# Side-chain replacements in a minibinder against a DUF930 protein

The target was a DUF930 domain-containing protein from Hyphomicrobiales. Its site combined helix, strand and loop residues, with aromatic and aliphatic surfaces lying among charged side chains.

Target sequence: MIRPTEMLSGKTLADPRSRQARADLATFASDERMVQLCNLEAMDQIRRWRADFQPERVVPYATAEERVRGTTIAADGAAFRSRKNWYNLKFKCQLAQDGESVIGFEFLVGDPVAREKWDELGLPAVH

Starting binder, 87 residues: SREELREYTRRILEKFERFLDRAQRGLPKFDASKSGQPPMFDEAAIEILTHMRQLIEELLAVVEDPEQRERLRSLHRQITAMLERLQ

Structure prediction before any mutation:
């Protein structure tokens, strides 16, 4: 597991270009808001970790359901899409007590997901 | 084979049924009684729901098992309603 010490999603959301994303997040139910914040953190951390990755989508439930316990989200069977391919992803995400910011994050990028599995895992292809 | 299609369809149904159950816990609510503004939903959820609906339509063209067909139709209705509220 890679354990960054700097959280990135807060800076991404503070950017003036993210005004619509902030507005969207404000309309979500609390659990969904936390999941979406963690998905954003995952994409930012993966992009920083290896520039070859340009993550555009995270599905936290691809091969196993994500678990939400308080303000901690564990996604042992997530996947992310980058450059028309899906990759296995595992992450653990800690949010602040109010659920409005990520304060801890760790992740592991795994192997590509075989194309034959995408439909049954609910992973859309890019057309 | 017919049995391979039945088993593949079973796995799809279980996956999509669980996705919708989880989505009911976390999707933005459309509730006219609470505000004049619909909740905003990100492009990712629309893409995923659209993909699920397309696969369901393809399966309905070939699946013969009446129970699986009814489950597929039920998912199709639920996904269509969700997409209408989000778009």
């Amino acid at each position: 597991m890679i354990r960054p010490t700097e959280m990135l999603s807060g800076k991404t959301l503070a950017d003036p270009r993210s005004r619509q994303a902030r507005a969207d997040l404000a309309t979500f139910a609390s659990d969904e808001r936390m999941v979406q914040l963690c998905n954003l953190e995952a994409m930012d951390q993966i992009r920083r970790w290896r520039a070859d990755f340009q993550p555009e989508r995270v599905v936290p439930y691809a091969t196993a359901e994500e678990r939400v316990r308080g303000t901690t989200i564990a996604a042992d069977g997530a996947a992310f899409r980058s450059r028309k391919n899906w990759y296995n992803l595992k992450f653990k995400c800690q949010l602040a007590q109010d659920g409005e910011s990520v304060i801890g994050f760790e992740f592991l990028v795994g192997d590509p997901v075989a194309r034959e599995k995408w439909d049954e895992l609910g992973l859309p292809a890019v057309h | 084979s017919r049995e391979e299609l039945r088993e593949y369809t079973r796995r799809i149904l279980e996956k999509f049924e669980r996705f919708l159950d989880r989505a009911q816990r976390g999707l933005p609510k459309f509730d006219a009684s609470k505000s004049g503004q619909p909740p905003m939903f990100d492009e990712a959820a629309i893409e995923i729901l659209t993909h699920m609906r397309q696969l369901i339509e393809e399966l309905l063209a070939v699946v013969e098992d009446p129970e699986q067909r009814e489950r597929l139709r039920s998912l199709h209705r639920q996904i269509t309603a969700m997409l209408e509220r989000l778009q």

All structures and changes in binding described here were computed by modelling the complex, and none was measured.

Initially, the binder's first helix met target Tyr61, Ala62, Glu65, Glu120 and Leu121. Its second helix met target Phe28, Arg57, Arg81, Asp119 and Pro124, and the connecting loop also touched target Phe28. Each trial made replacements in the incumbent, the best binder so far, and was compared with it.

## The two helices

In the first trial, Phe16 to Ile and Glu43 to Arg together reduced predicted binding. Binder Phe16, in the first helix, had only grazed target Asp119 and Gly122, while Glu43, in the second, had no consistent partner. The variant could not be placed reliably on the target, so contacts did not explain the loss, and the starting design was retained.

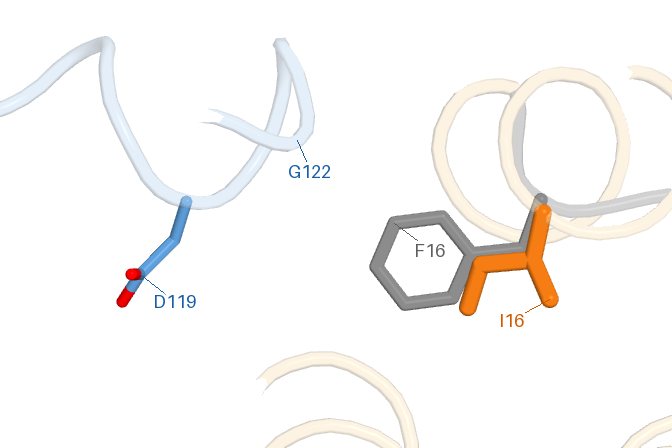
Phe16 to Ile beside target Asp119 and Gly122, with the old side chain gray, the new one orange and target residues blue. The close-ups each come from a single predicted structure, whose polar contacts are dashed; only those that persist from model to model count as bonds in the text.

Arg18 to Thr with Ala44 to Ser greatly reduced predicted binding and was also discarded. Binder Arg18 had formed a salt bridge from the first helix to target Glu65, and Ala44, in the second, had rested against target Arg57. Threonine cannot preserve that ion pair, and serine favors helices less than alanine does. Either could have mattered, but the replacements were not separated and no dependable pose emerged.

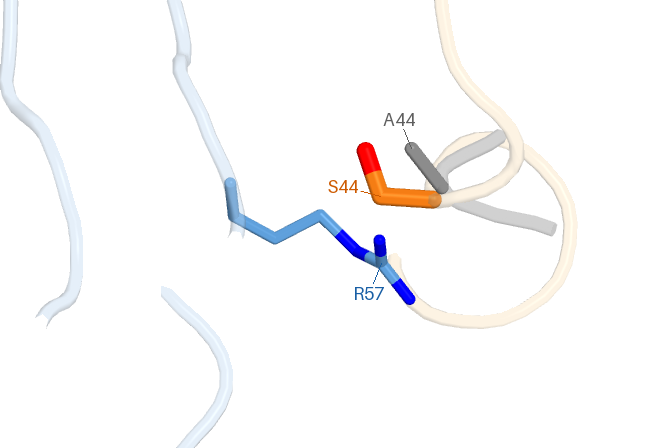
Ala44 to Ser near target Arg57, with the variant superimposed on the earlier pose.

## The connecting loop and the Tyr61 surface of the target

Pro39 to Ser greatly improved predicted binding and gave a new incumbent. The loop proline had made no lasting contact, whereas serine lay against target Gln20 and Ala21 and hydrogen-bonded to target Asp24. The pose shifted: binder Gly26 gained a backbone hydrogen bond with target Ala29, and binder Leu27 and Met40 reached target Phe28 and Ala21, respectively, although binder Ile48 left target Pro124. Serine's hydroxyl and freer backbone probably let the loop settle against this surface.

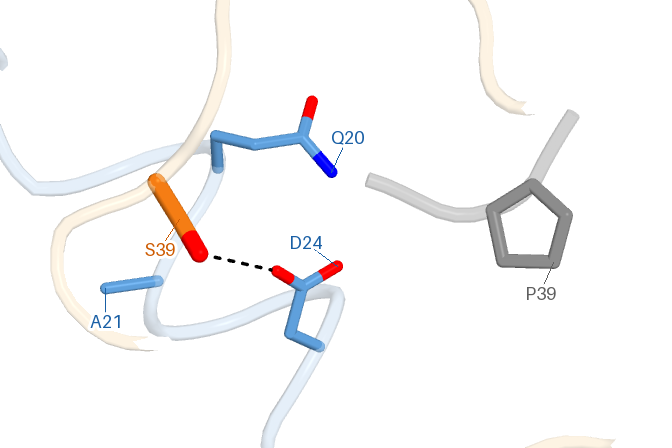
Pro39 to Ser with target Gln20, Ala21 and Asp24, the old binder superimposed on the new pose.

Phe19 to Ile with Leu55 to Val was expected to enhance affinity, and both were carried forward. Each smaller side chain kept its partner, target Tyr61 for position 19 in the first helix and target Asp119 for position 55 in the second. Binder Arg22 now also met target Tyr61 and binder Ile48 regained target Pro124, while binder Arg18 ceased packing against target Glu65. Less bulk may have seated the helices better, though neither replacement could be credited alone.

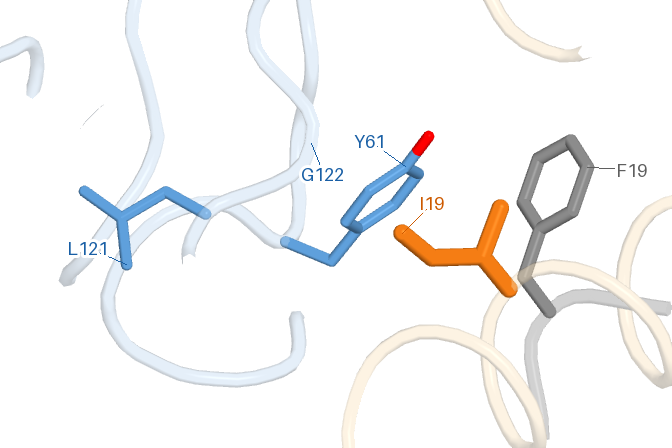
Phe19 to Ile among target Tyr61, Leu121 and Gly122.

Phe30 to Tyr left predicted binding essentially unchanged and was not kept. Neither ring at this loop position engaged the target consistently, so the added hydroxyl apparently found no partner.

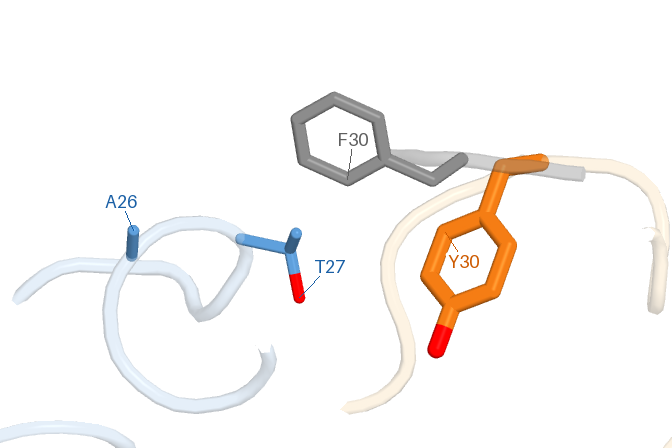
Phe30 to Tyr near target Ala26 and Thr27.

With Ile19 to Lys, predicted binding was reduced, and isoleucine stayed. Lysine still lay against target Tyr61 and added a hydrogen bond to the backbone of target Leu121, but binder Lys15 lost its bond to the backbone of target Tyr61. The cost of placing a charge in largely nonpolar surroundings may have outweighed the new bond.

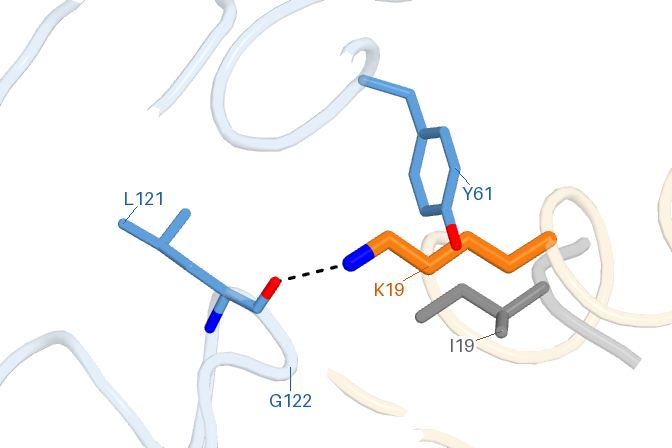
Ile19 to Lys among target Tyr61, Leu121 and Gly122.

Pairing Phe30 to Tyr with Met52 to His made no appreciable difference to predicted binding, so the incumbent stood. The loop tyrosine again lacked a partner, while histidine in the second helix brushed target Tyr61 and Gly122, where methionine had made no stable contact. Binder Phe16 gained packing against target Gly122 and binder Arg22 lost it against target Tyr61, perhaps an even exchange.

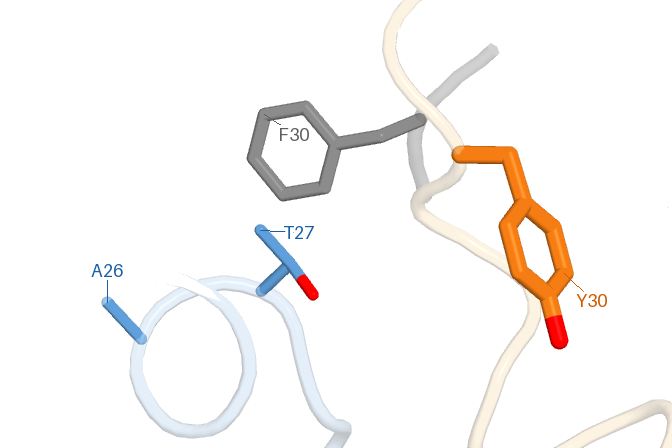
Phe30 to Tyr in the paired variant, near target Ala26 and Thr27.

## The acidic residues Asp24 and Glu65 of the target

Asp42 to Ile improved predicted binding and entered the incumbent. The aspartate, early in the second helix, had held a negative charge close to target Asp24. Isoleucine instead packed against that residue and target Phe28, plausibly relieving repulsion while covering an aromatic surface. Target Asp24 also gained contact with binder Phe30 and a backbone hydrogen bond from binder Ser39. Elsewhere, binder Arg22 formed a salt bridge with target Glu65, and binder Met40 left target Ala21.

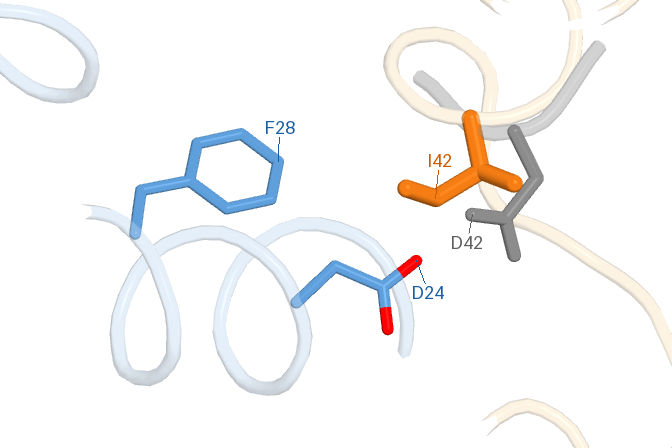
Asp42 to Ile beside target Asp24 and Phe28.

After Lys15 to Met and Lys29 to Asn, predicted binding was about the same, and neither was adopted. In the first helix, methionine preserved contact with target Leu121 but could not reproduce lysine's hydrogen bonds to the backbone of target Tyr61 and Ala62. The loop asparagine gave up contact with target Thr27, and binder Arg22 lost its bridge to target Glu65. The contacts did not explain why these losses were tolerated.

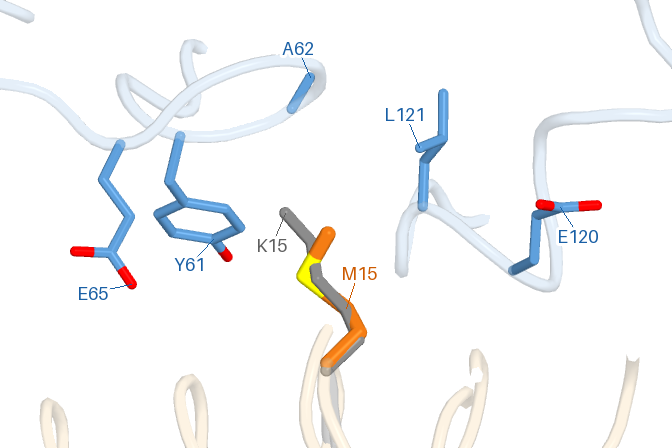
Lys15 to Met with target Tyr61, Ala62, Glu65, Glu120 and Leu121.

Arg18 to Glu had little effect on expected affinity and was set aside. By then the arginine only skimmed target Glu65. Glutamate brought a like charge near it, and binder Arg22 lost its bridge there, while binder Lys29 and Phe30 parted from target Thr27 and Asp24. Exposure to solvent may have softened the repulsion.

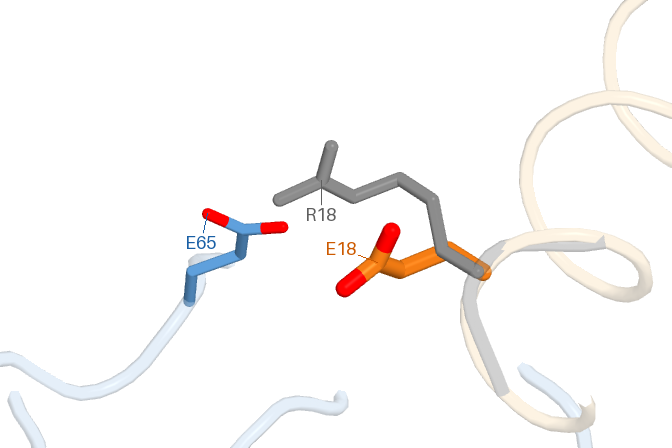
Arg18 to Glu beside target Glu65.

## The start of the second helix

Ala44 to Gly left predicted binding effectively unchanged, and alanine was retained. Without the methyl group, packing against target Arg57 dwindled to a marginal touch, and binder Lys29 left target Thr27. These small contacts apparently contributed little.

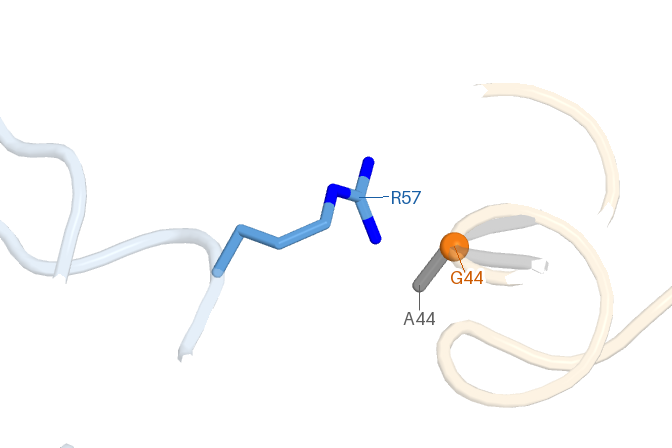
Ala44 to Gly beside target Arg57.

Met40 to Ile was likewise neutral for predicted binding and was not taken up. Methionine had rested on target Leu40, whereas the shorter, branched isoleucine only grazed target Met43, Glu56 and Arg57. This suggested that methionine's reach was dispensable.

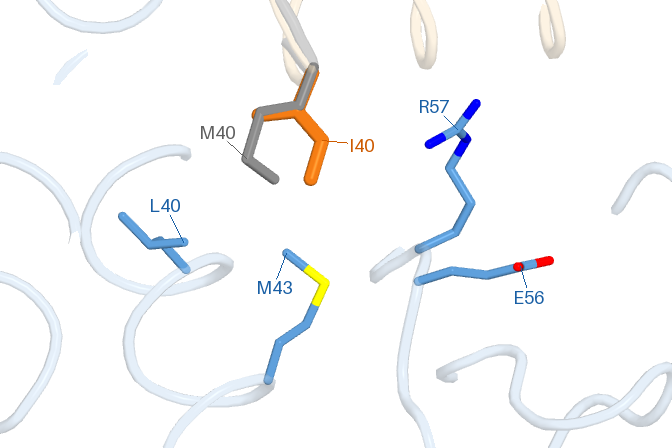
Met40 to Ile with target Leu40, Met43, Glu56 and Arg57.

## The first helix and the adjoining loop

Ile12 to Val with Phe30 to Trp produced no clear change in predicted binding, leaving the incumbent in place. Valine maintained the first helix's packing against target Glu120, but the larger loop ring lost phenylalanine's contact with target Asp24. Binder Pro28 gained contacts with target Thr27 and Phe28. These possibly offset further losses, namely binder Lys29's contact with target Thr27 and binder His51's hydrogen bond to target Asp119.

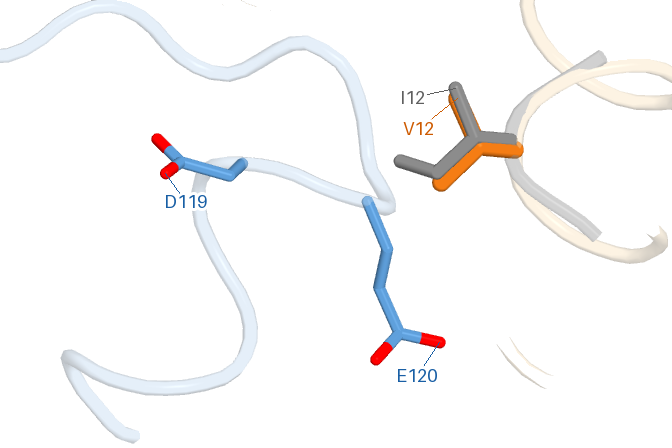
Ile12 to Val near target Asp119 and Glu120.

Ile19 to Leu was expected to leave affinity much as it was, and isoleucine remained. Leucine covered target Tyr61 as its isomer had, consistent with a preference for a medium aliphatic side chain here. In the loop, binder Pro28 reached target Ala29 while binder Phe30 left target Asp24.

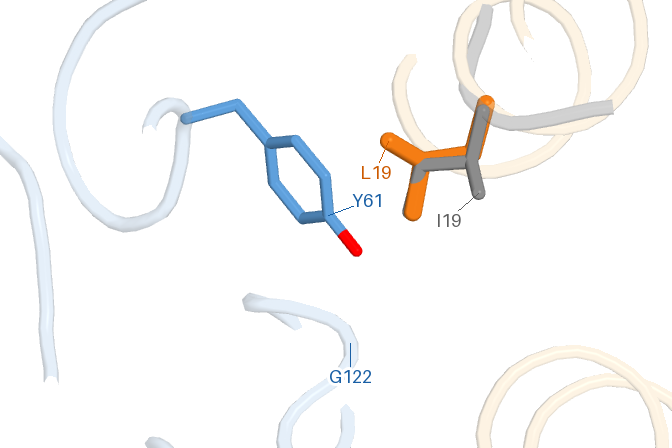
Ile19 to Leu beside target Tyr61 and Gly122.

With Tyr8 to Gln, predicted binding was practically unchanged, and the replacement was dropped. The tyrosine, early in the first helix, had leaned on target Glu120, which glutamine scarcely reached. The ring therefore seemed inessential.

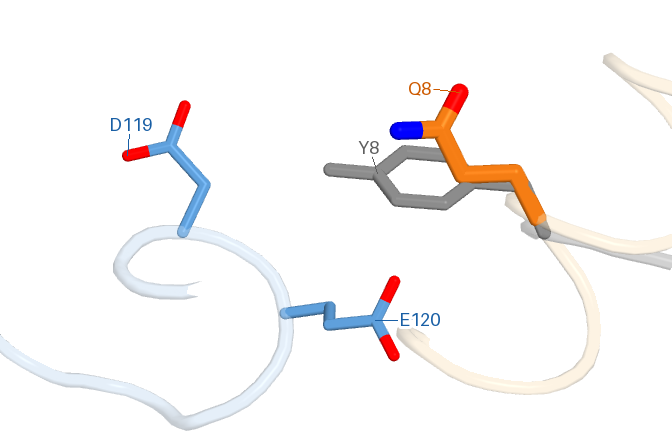
Tyr8 to Gln near target Asp119 and Glu120.

Gln37 to Arg did not noticeably alter predicted binding and was not carried forward. Both loop side chains made only glancing contact with target Gln20, and the added charge formed no salt bridge with the target.

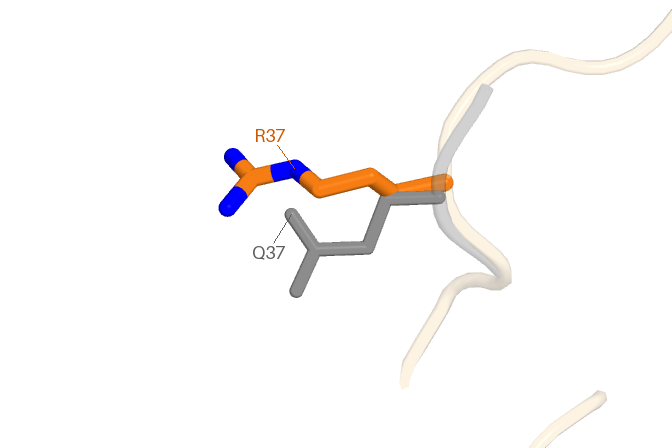
Gln37 to Arg, with no target residue near enough to be drawn.

## The interface as a whole

The best design carried Phe19 to Ile, Pro39 to Ser, Asp42 to Ile and Leu55 to Val, and its predicted binding was greatly improved over the start.

Final binder: SREELREYTRRILEKFERILDRAQRGLPKFDASKSGQPSMFIEAAIEILTHMRQVIEELLAVVEDPEQRERLRSLHRQITAMLERLQ

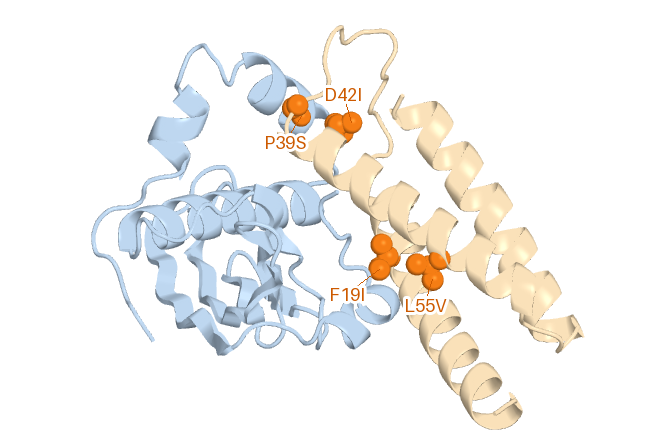
The final complex, with the target pale blue, the binder pale orange and side chains differing from the start as orange spheres.

The predictions most clearly favored a small hydrogen-bonding residue at binder position 39 and a nonpolar one at 42, both facing target Asp24. Nearby, binder Leu27, Phe41 and Ile42 covered target Phe28. An aliphatic residue, isoleucine or leucine, suited position 19 against target Tyr61, whereas valine at 55 was supported only as part of a pair.

The modelled interface also rested on residues that were never varied. Binder Arg11 paired with target Glu120, binder Arg22 with target Glu65 and Glu66, and binder Glu47 with target Arg57 and Arg81, while binder Ile48 and His51 lay against target Pro124. Binder positions 8, 30, 37 and 40 tolerated the replacements tried.

The predictions disfavored proline at binder position 39, a negative charge at 42 and lysine at 19. They also argued against combining Ile16 with Arg43, or Thr18 with Ser44, at least in the starting binder.